The target is a protein containing the domain of unknown function DUF891. Its binding site is mostly helical, with a short strand and loop alongside, and mixes aromatic and aliphatic side chains with charged ones.

Target sequence: MIREIISYKRNFVDFYNSQDDKIQRKIEYVLDLVRYEKRVPKKFYKLLKNTDGIYEVIVITTFKSIRILGFQDKGNLVVLTNSFIKKTQKTPRKEIKLAEKLKKEYLKEKNG

Starting binder, a 63-residue minibinder: ISGKMRIALRSALTALTFLRAAVKRRIERLRGKISSEEVDRLLAISERFFSRVESRIDSLIAQ

Structure prediction before any mutation:
Amino acid sequence: MIREIISYKRNFVDFYNSQDDKIQRKIEYVLDLVRYEKRVPKKFYKLLKNTDGIYEVIVITTFKSIRILGFQDKGNLVVLTNSFIKKTQKTPRKEIKLAEKLKKEYLKEKNG
Amino acid sequence: ISGKMRIALRSALTALTFLRAAVKRRIERLRGKISSEEVDRLLAISERFFSRVESRIDSLIAQ
Repeated sequence: MIREIISYKRNFVDFYNSQDDKIQRKIEYVLDLVRYEKRVPKKFYKLLKNTDGIYEVIVITTFKSIRILGFQDKGNLVVLTNSFIKKTQKTPRKEIKLAEKLKKEYLKEKNG
Repeated sequence: ISGKMRIALRSALTALTFLRAAVKRRIERLRGKISSEEVDRLLAISERFFSRVESRIDSLIAQ
């Protein structure tokens, strides 16, 4: 394991718990790629341009395109912040802003 | 609590989230092998356990 995944607050956890078994297993599969793969293909995990260091975990299923937002922290941590079902080509601005807000809160809490 | 302890507690919550789902899946696989009433009872026991542990960890993080 080369990256540890944690969740900050309940946005990801509540989303994950609301999904059915098939979708939960697919989320877990993609998160394991992030944990164990030295190079994660961009189709699963990528940095969002023009953001304050926000990464997107991409989970494609038969019926849904899921995004999990987060950021990288020191010590090989990946911190998940929030999740949504992607319905358009662009990542919703409100979700990016939420992820950036949660990143700032996390860093303030960690340093304080 | 320290920043390191808070990170460790959040790591535990994250691990519990995935364990809760895995346990639920294993119990559901018993459906048809034991009665559905017994499956539902096991699911309720599992839910109560994880909810209690997660709530306690959340409380520690909030300190």

All structures here are predictions, and each binding outcome is computed from the modelled interface rather than measured.

The starting binder meets the site through its first helix. Each trial makes substitutions in the parent sequence, meaning the best binder up to that point.

## Trial 1: position 11

Alanine in place of Ser11, in the first helix, is predicted to be beneficial. The serine hydrogen-bonds to target Glu4, whereas alanine only grazes target Glu4 and Ile6. The contacts do not explain the gain, though alanine's preference for helices may contribute. Ala11 is carried forward.

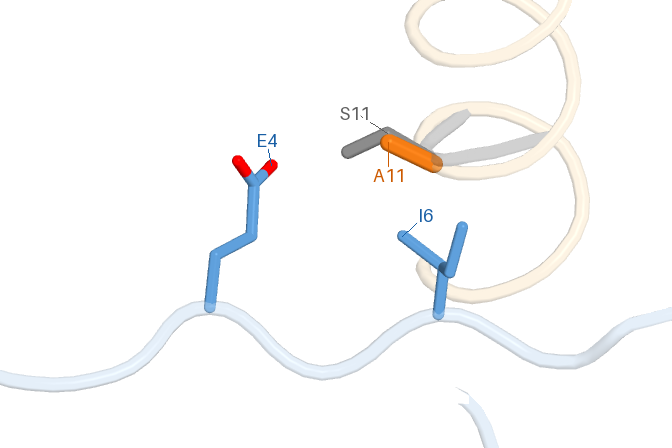
Alanine (orange) in place of Ser11 (gray), with target Glu4 and Ile6 in blue. In every panel, a dashed line is a polar contact in that particular model; the text follows the consensus of the predictions, so the two can differ.

## Trial 2: positions 18 and 25

With tyrosine in place of Phe18 and histidine in place of Arg25, the binder is predicted to bind far more weakly. In the parent's first helix, Phe18 nestles among target Phe12, Tyr16, Glu28 and Leu31, while Arg25 forms a salt bridge with target Asp21. The variant cannot be placed reliably on the target. An added hydroxyl in a largely nonpolar pocket, the lost charge, or both could be responsible.

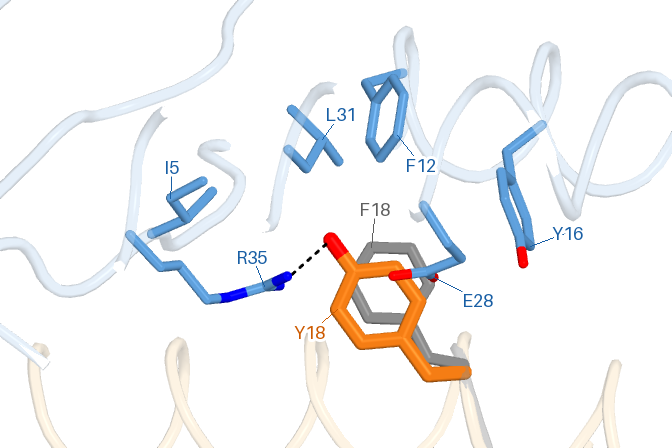
Tyrosine in place of Phe18, with target Phe12, Tyr16, Glu28 and Leu31.

## Trial 3: positions 11 and 18

Glycine in place of Ala11, together with leucine in place of Phe18, is predicted to be strongly deleterious. The first removes a methyl group near target Ile6, and the second exchanges a flat ring for a smaller, branched side chain. The modelled complex is too uncertain to show new contacts, and this trial alone cannot separate the two effects.

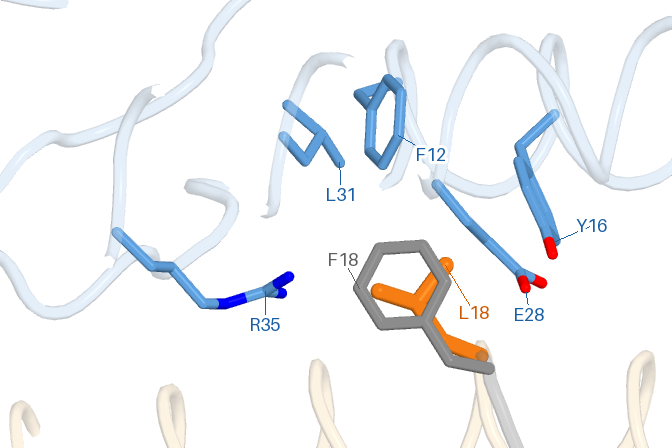
Leucine in place of Phe18, with target Phe12, Tyr16, Glu28 and Leu31.

## Trial 4: positions 14 and 18

A variant with glutamine in place of Thr14 and histidine in place of Phe18 is predicted to bind much more weakly. The parent's Thr14 rests against target Ile6 and hydrogen-bonds to the backbone of target Ser7. No dependable binding arrangement emerges for the variant. Glutamine may be too long for that bond, and histidine too polar for the pocket.

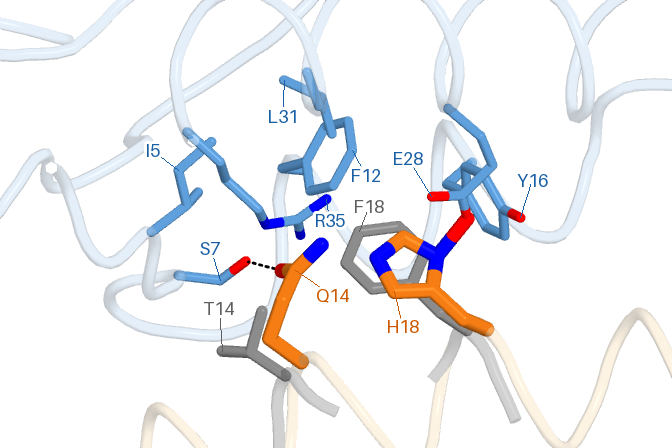
Glutamine in place of Thr14 and histidine in place of Phe18, with target Ser7, Phe12, Tyr16 and Leu31.

## Trial 5: position 11

On its own, glycine in place of Ala11 is predicted to be neutral. The faint contact with target Glu4 disappears, that with Ile6 persists, and binder Ile7 gains contact with target Tyr106. This suggests that Leu18 is the main liability in trial 3. The parent sequence keeps Ala11.

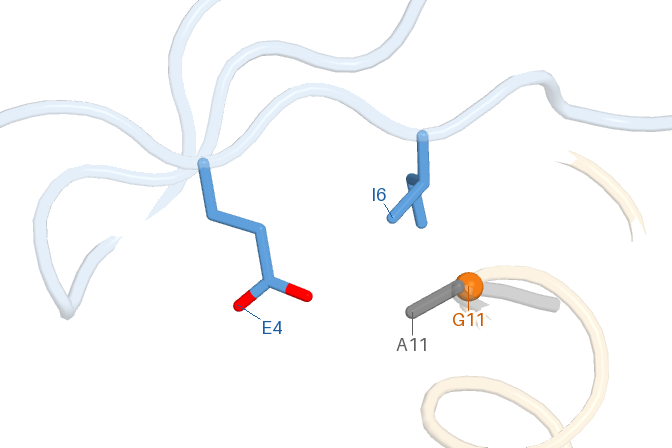
Glycine in place of Ala11, with target Glu4 and Ile6.

## Trial 6: positions 6 and 18

Tyrosine in place of Arg6 and asparagine in place of Phe18 are predicted to be highly deleterious together. The parent's Arg6 lies against target Glu109, but how the variant sits is unclear. Small, polar asparagine seems a poor match for target Phe12 and Leu31, although losing a positive charge beside Glu109 could also matter.

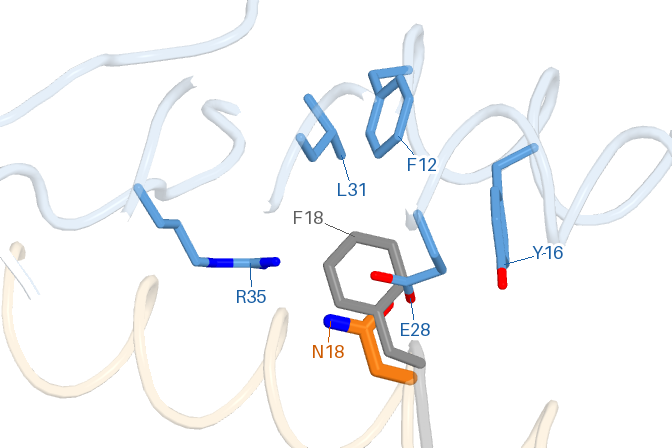
Asparagine in place of Phe18, overlaid on the parent's pose, with target Phe12, Tyr16, Glu28 and Leu31.

## Trial 7: position 17

With glutamine in place of Thr17, the binder is predicted to bind more weakly. Threonine contacts target Val13 and Tyr16, while glutamine keeps only Val13. Binder Arg25 gains a hydrogen bond to target Tyr16, and binder Arg29 a salt bridge to target Asp21, but these do not compensate. The compact, branched threonine probably fits this surface better.

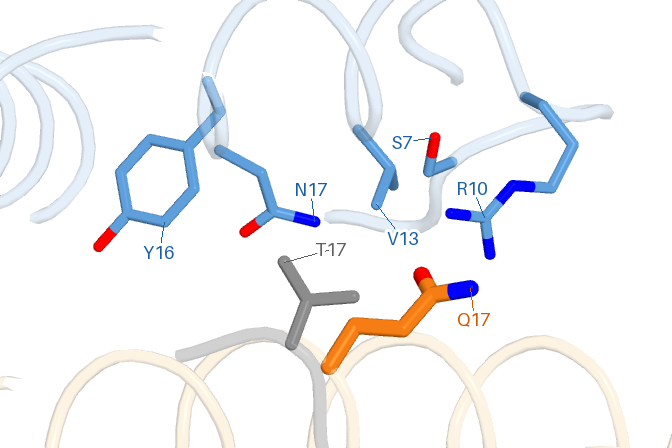
Glutamine in place of Thr17, with target Val13, Tyr16 and Asn17.

## Trial 8: positions 10 and 24

Asparagine in place of Arg10, combined with arginine in place of Lys24, is predicted to be strongly beneficial. Position 10 stays against target Tyr8 and trades a salt bridge with target Glu109 for a hydrogen bond to the backbone of target Lys9. Where Lys24 has no lasting contact, Arg24 forms a salt bridge with target Asp21 and a hydrogen bond to Gln24, plausibly because its broad guanidinium group can serve both.

Binder Arg6 now pairs with target Glu109, while binder Ile7 and Ala11 settle against target Tyr106 and Ile6, respectively. Neither substitution can be credited alone, and both enter the parent sequence.

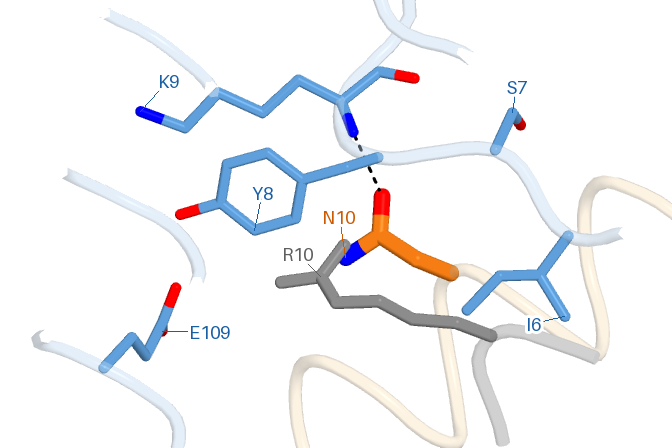
Asparagine in place of Arg10, with target Tyr8, Lys9 and Glu109.

## Trial 9: positions 11 and 25

The binder is predicted to bind far more weakly with isoleucine in place of Ala11 and tyrosine in place of Arg25. Ile11 reaches target Glu4 as well as Ile6, but binder Asn10 leaves target Tyr8 and Lys9 for Ile6. Tyr25 still touches target Asp21, without arginine's salt bridges to Asp21 and Glu28. Extra bulk beside the strand and the lost charge are both plausible causes.

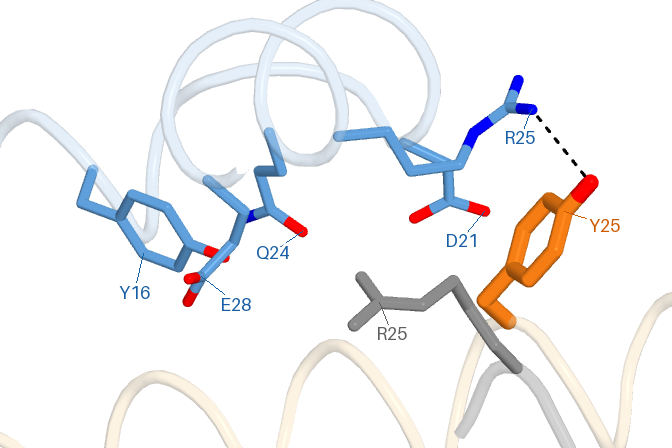
Tyrosine in place of binder Arg25, with target Asp21, Arg25 and Glu28.

## Trial 10: positions 18 and 25

Pairing isoleucine in place of Phe18 with threonine in place of Arg25 is predicted to be severely deleterious. Ile18 retains contact with target Glu28 but loses Phe12, Tyr16 and Leu31, suggesting that hydrophobicity without the ring's reach is insufficient. Thr25 forms no salt bridges and merely brushes the target's own Arg25. Either loss could account for the outcome.

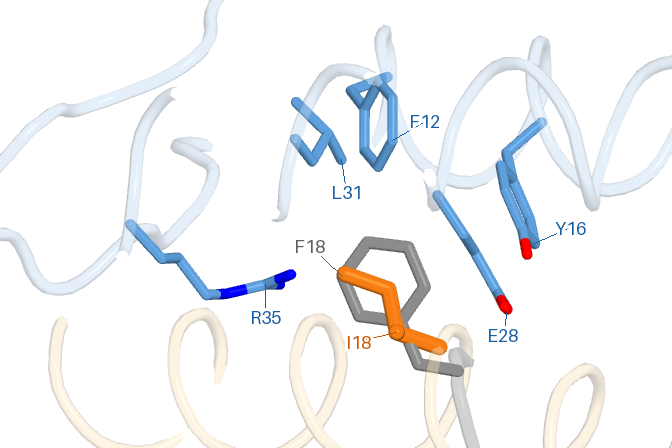
Isoleucine in place of Phe18, with target Phe12, Tyr16, Glu28 and Leu31.

## Trial 11: position 7

Valine in place of Ile7 is predicted to be deleterious. Both side chains contact target Tyr106 and Lys110, but the binder loses the Arg6 salt bridge to target Glu109, the Asn10 hydrogen bond to target Lys9, and the Leu13 contact with target Arg10. The shorter side chain may change how the first helix is seated.

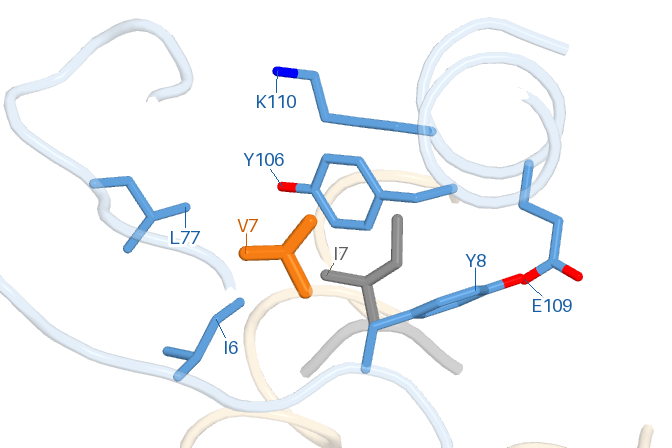
Valine in place of Ile7, with target Tyr8, Tyr106, Glu109 and Lys110.

## Trial 12: positions 25 and 58

With lysine in place of Arg25 and leucine in place of Asp58, the binder is predicted to bind much more weakly. Lysine keeps the positive charge, yet hydrogen-bonds to target Gln24 instead of pairing with Asp21 and Glu28. In the binder's second helix, Asp58 forms a salt bridge with target Arg10, which leucine hardly reaches. Ionic contacts vanish at both positions, so the cost cannot be assigned to one.

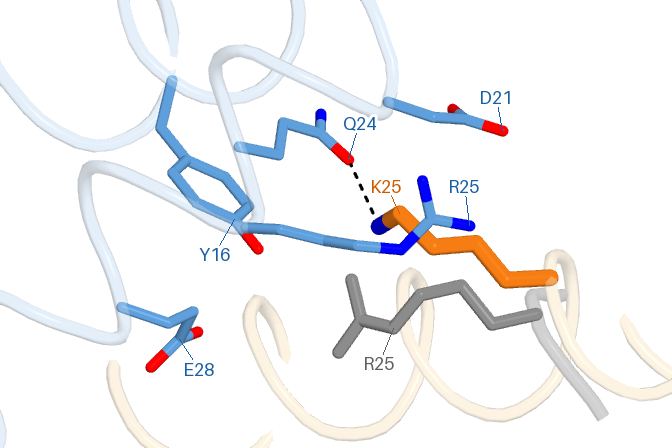
Lysine in place of binder Arg25, with target Asp21, Gln24 and Glu28.

## Trial 13: positions 3 and 58

Asparagine in place of Gly3, along with tryptophan in place of Asp58, is predicted to be strongly deleterious. Gly3 scarcely meets the target, whereas Asn3 hydrogen-bonds to the backbone of target Glu109 and touches Lys110. Trp58 lies against target Lys9 and Arg10 but cannot form the salt bridge. Binder Arg6 and Leu13 also lose packing against target Glu109 and Arg10, respectively. These losses apparently outweigh the new contacts.

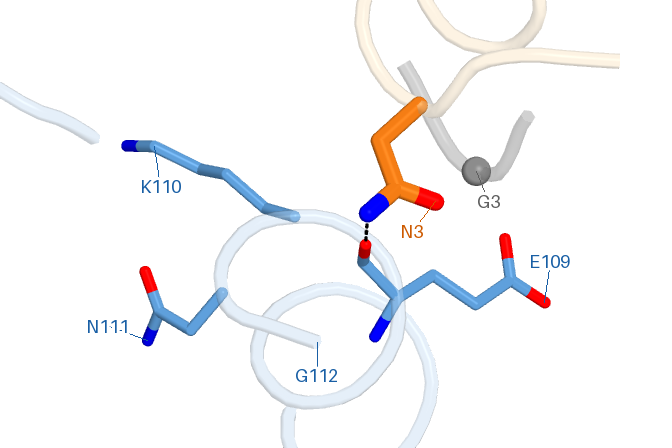
Asparagine in place of Gly3, with target Glu109 and Lys110.

## Trial 14: positions 4 and 54

Tryptophan in place of Lys4 and aspartate in place of Glu54 are together predicted to be neutral. Like the lysine, Trp4 only skims the target near Glu109. On the second helix, Asp54 forms a salt bridge with target Arg10 where glutamate has no stable contact, and binder Leu13 gains contact with target Val13. Why these additions bring no net benefit is unclear, and neither substitution is kept from this trial.

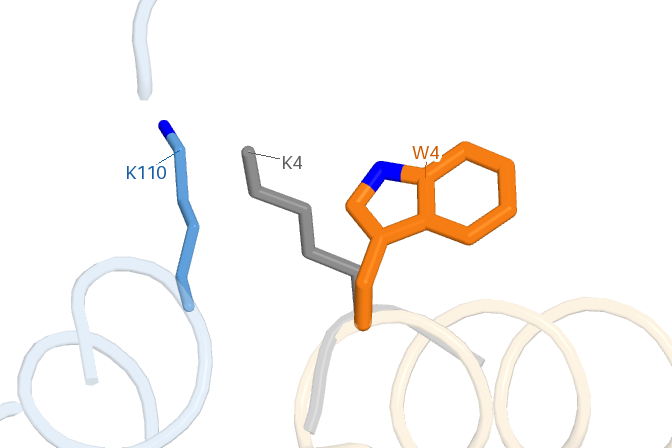
Tryptophan in place of Lys4, with target Lys110.

## Trial 15: position 7

A binder with glycine in place of Ile7 is predicted to bind far more weakly. Contact with target Tyr106 and Lys110 disappears, binder Asn10 loses target Tyr8 and Lys9, and binder Ala11 loses target Ile6. Taken with the milder cost of valine, this suggests that isoleucine's bulk anchors this end of the helix. Glycine may also loosen the helix itself.

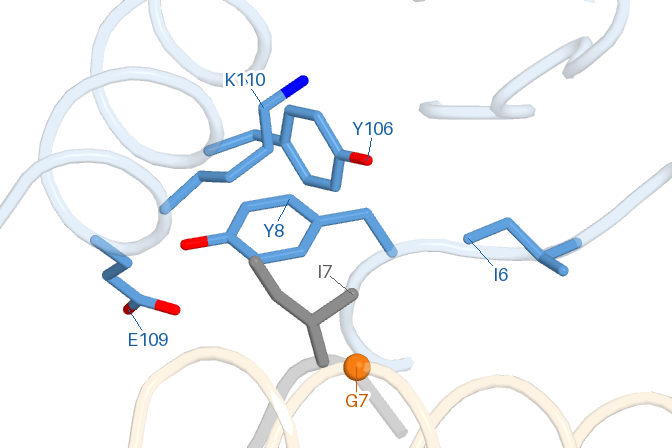
Glycine in place of Ile7, with target Tyr8, Tyr106 and Lys110.

## Trial 16: positions 10 and 54

With tyrosine in place of Asn10 and aspartate in place of Glu54, the binder is predicted to bind more tightly. Tyr10 gives up the backbone hydrogen bond and lies against target Tyr8 and Lys9, a surface that could suit an aromatic ring. Asp54 again pairs with target Arg10. Binder Lys4, Ile7 and Leu13 gain contacts with target Lys110, Tyr8 and Val13, respectively, while binder Arg6 loses packing against target Glu109. Neither substitution is tested alone, and both are carried forward.

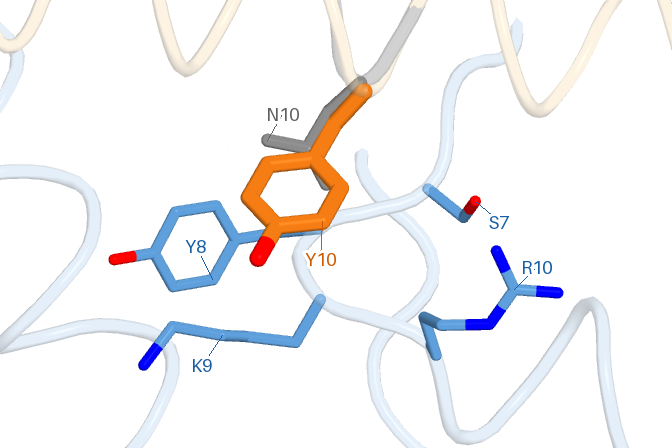
Tyrosine in place of Asn10, with target Tyr8, Lys9 and Arg10.

## Trial 17: positions 10 and 13

Glutamate in place of Tyr10, with phenylalanine in place of Leu13, is predicted to be highly deleterious. Glu10 hydrogen-bonds to the backbone of target Lys9 and pairs with target Arg10, but the ring's packing is gone. Phe13 touches target Arg10 and Val13, as leucine does. Binder Ile7 loses target Tyr8 and Glu109, and binder Lys4 loses target Lys110. Polar contacts may be a poor exchange for packing here, or the larger Phe13 may displace the helix.

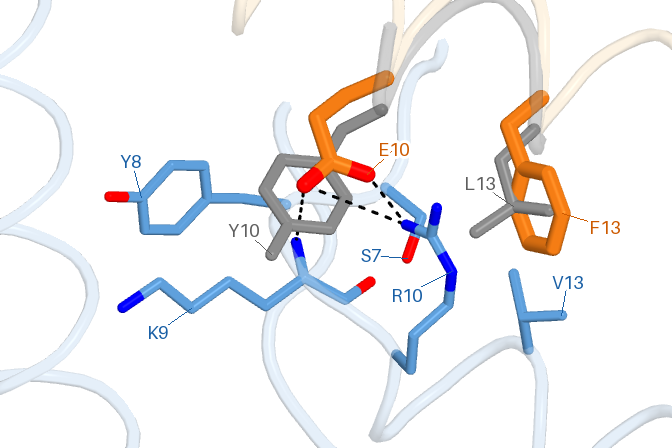
Glutamate in place of Tyr10 and phenylalanine in place of Leu13, with target Tyr8, Lys9, Arg10 and Val13.

## The final design

The best design comes from trial 16 and is predicted to bind far more tightly than the starting binder, with a confidently modelled interface. It carries alanine in place of Ser11, tyrosine in place of Arg10, arginine in place of Lys24 and aspartate in place of Glu54.

Final sequence: ISGKMRIALYAALTALTFLRAAVRRRIERLRGKISSEEVDRLLAISERFFSRVDSRIDSLIAQ

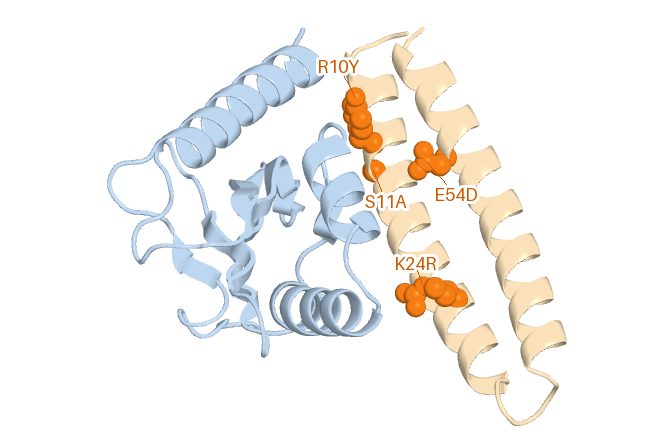
The final complex, with the target pale blue, the binder pale orange and side chains that differ from the start as orange spheres.

The predictions favor a first helix with closely fitting hydrophobic side chains: Ile7 against target Tyr8, Tyr106 and Lys110, and Phe18 among target Phe12, Tyr16 and Leu31. Between them, the favored binder has aromatic Tyr10 on the target's loop, small Ala11 and hydrogen-bonding Thr14 beside its strand, and Leu13 and compact Thr17 against target Val13. Complementary charges surround this core. Binder Arg6 pairs with target Glu109, binder Arg24 and Arg25 with target Asp21, and binder Asp54 and Asp58 with target Arg10.

The predictions argue most directly against shrinking Ile7 or putting glutamine at position 17. Every variant that replaces binder Phe18, Arg25 or Asp58 is also predicted to bind far more weakly, though always alongside a second substitution. On that evidence, they favor keeping the phenyl ring and those salt bridges over exchanging them for new contacts.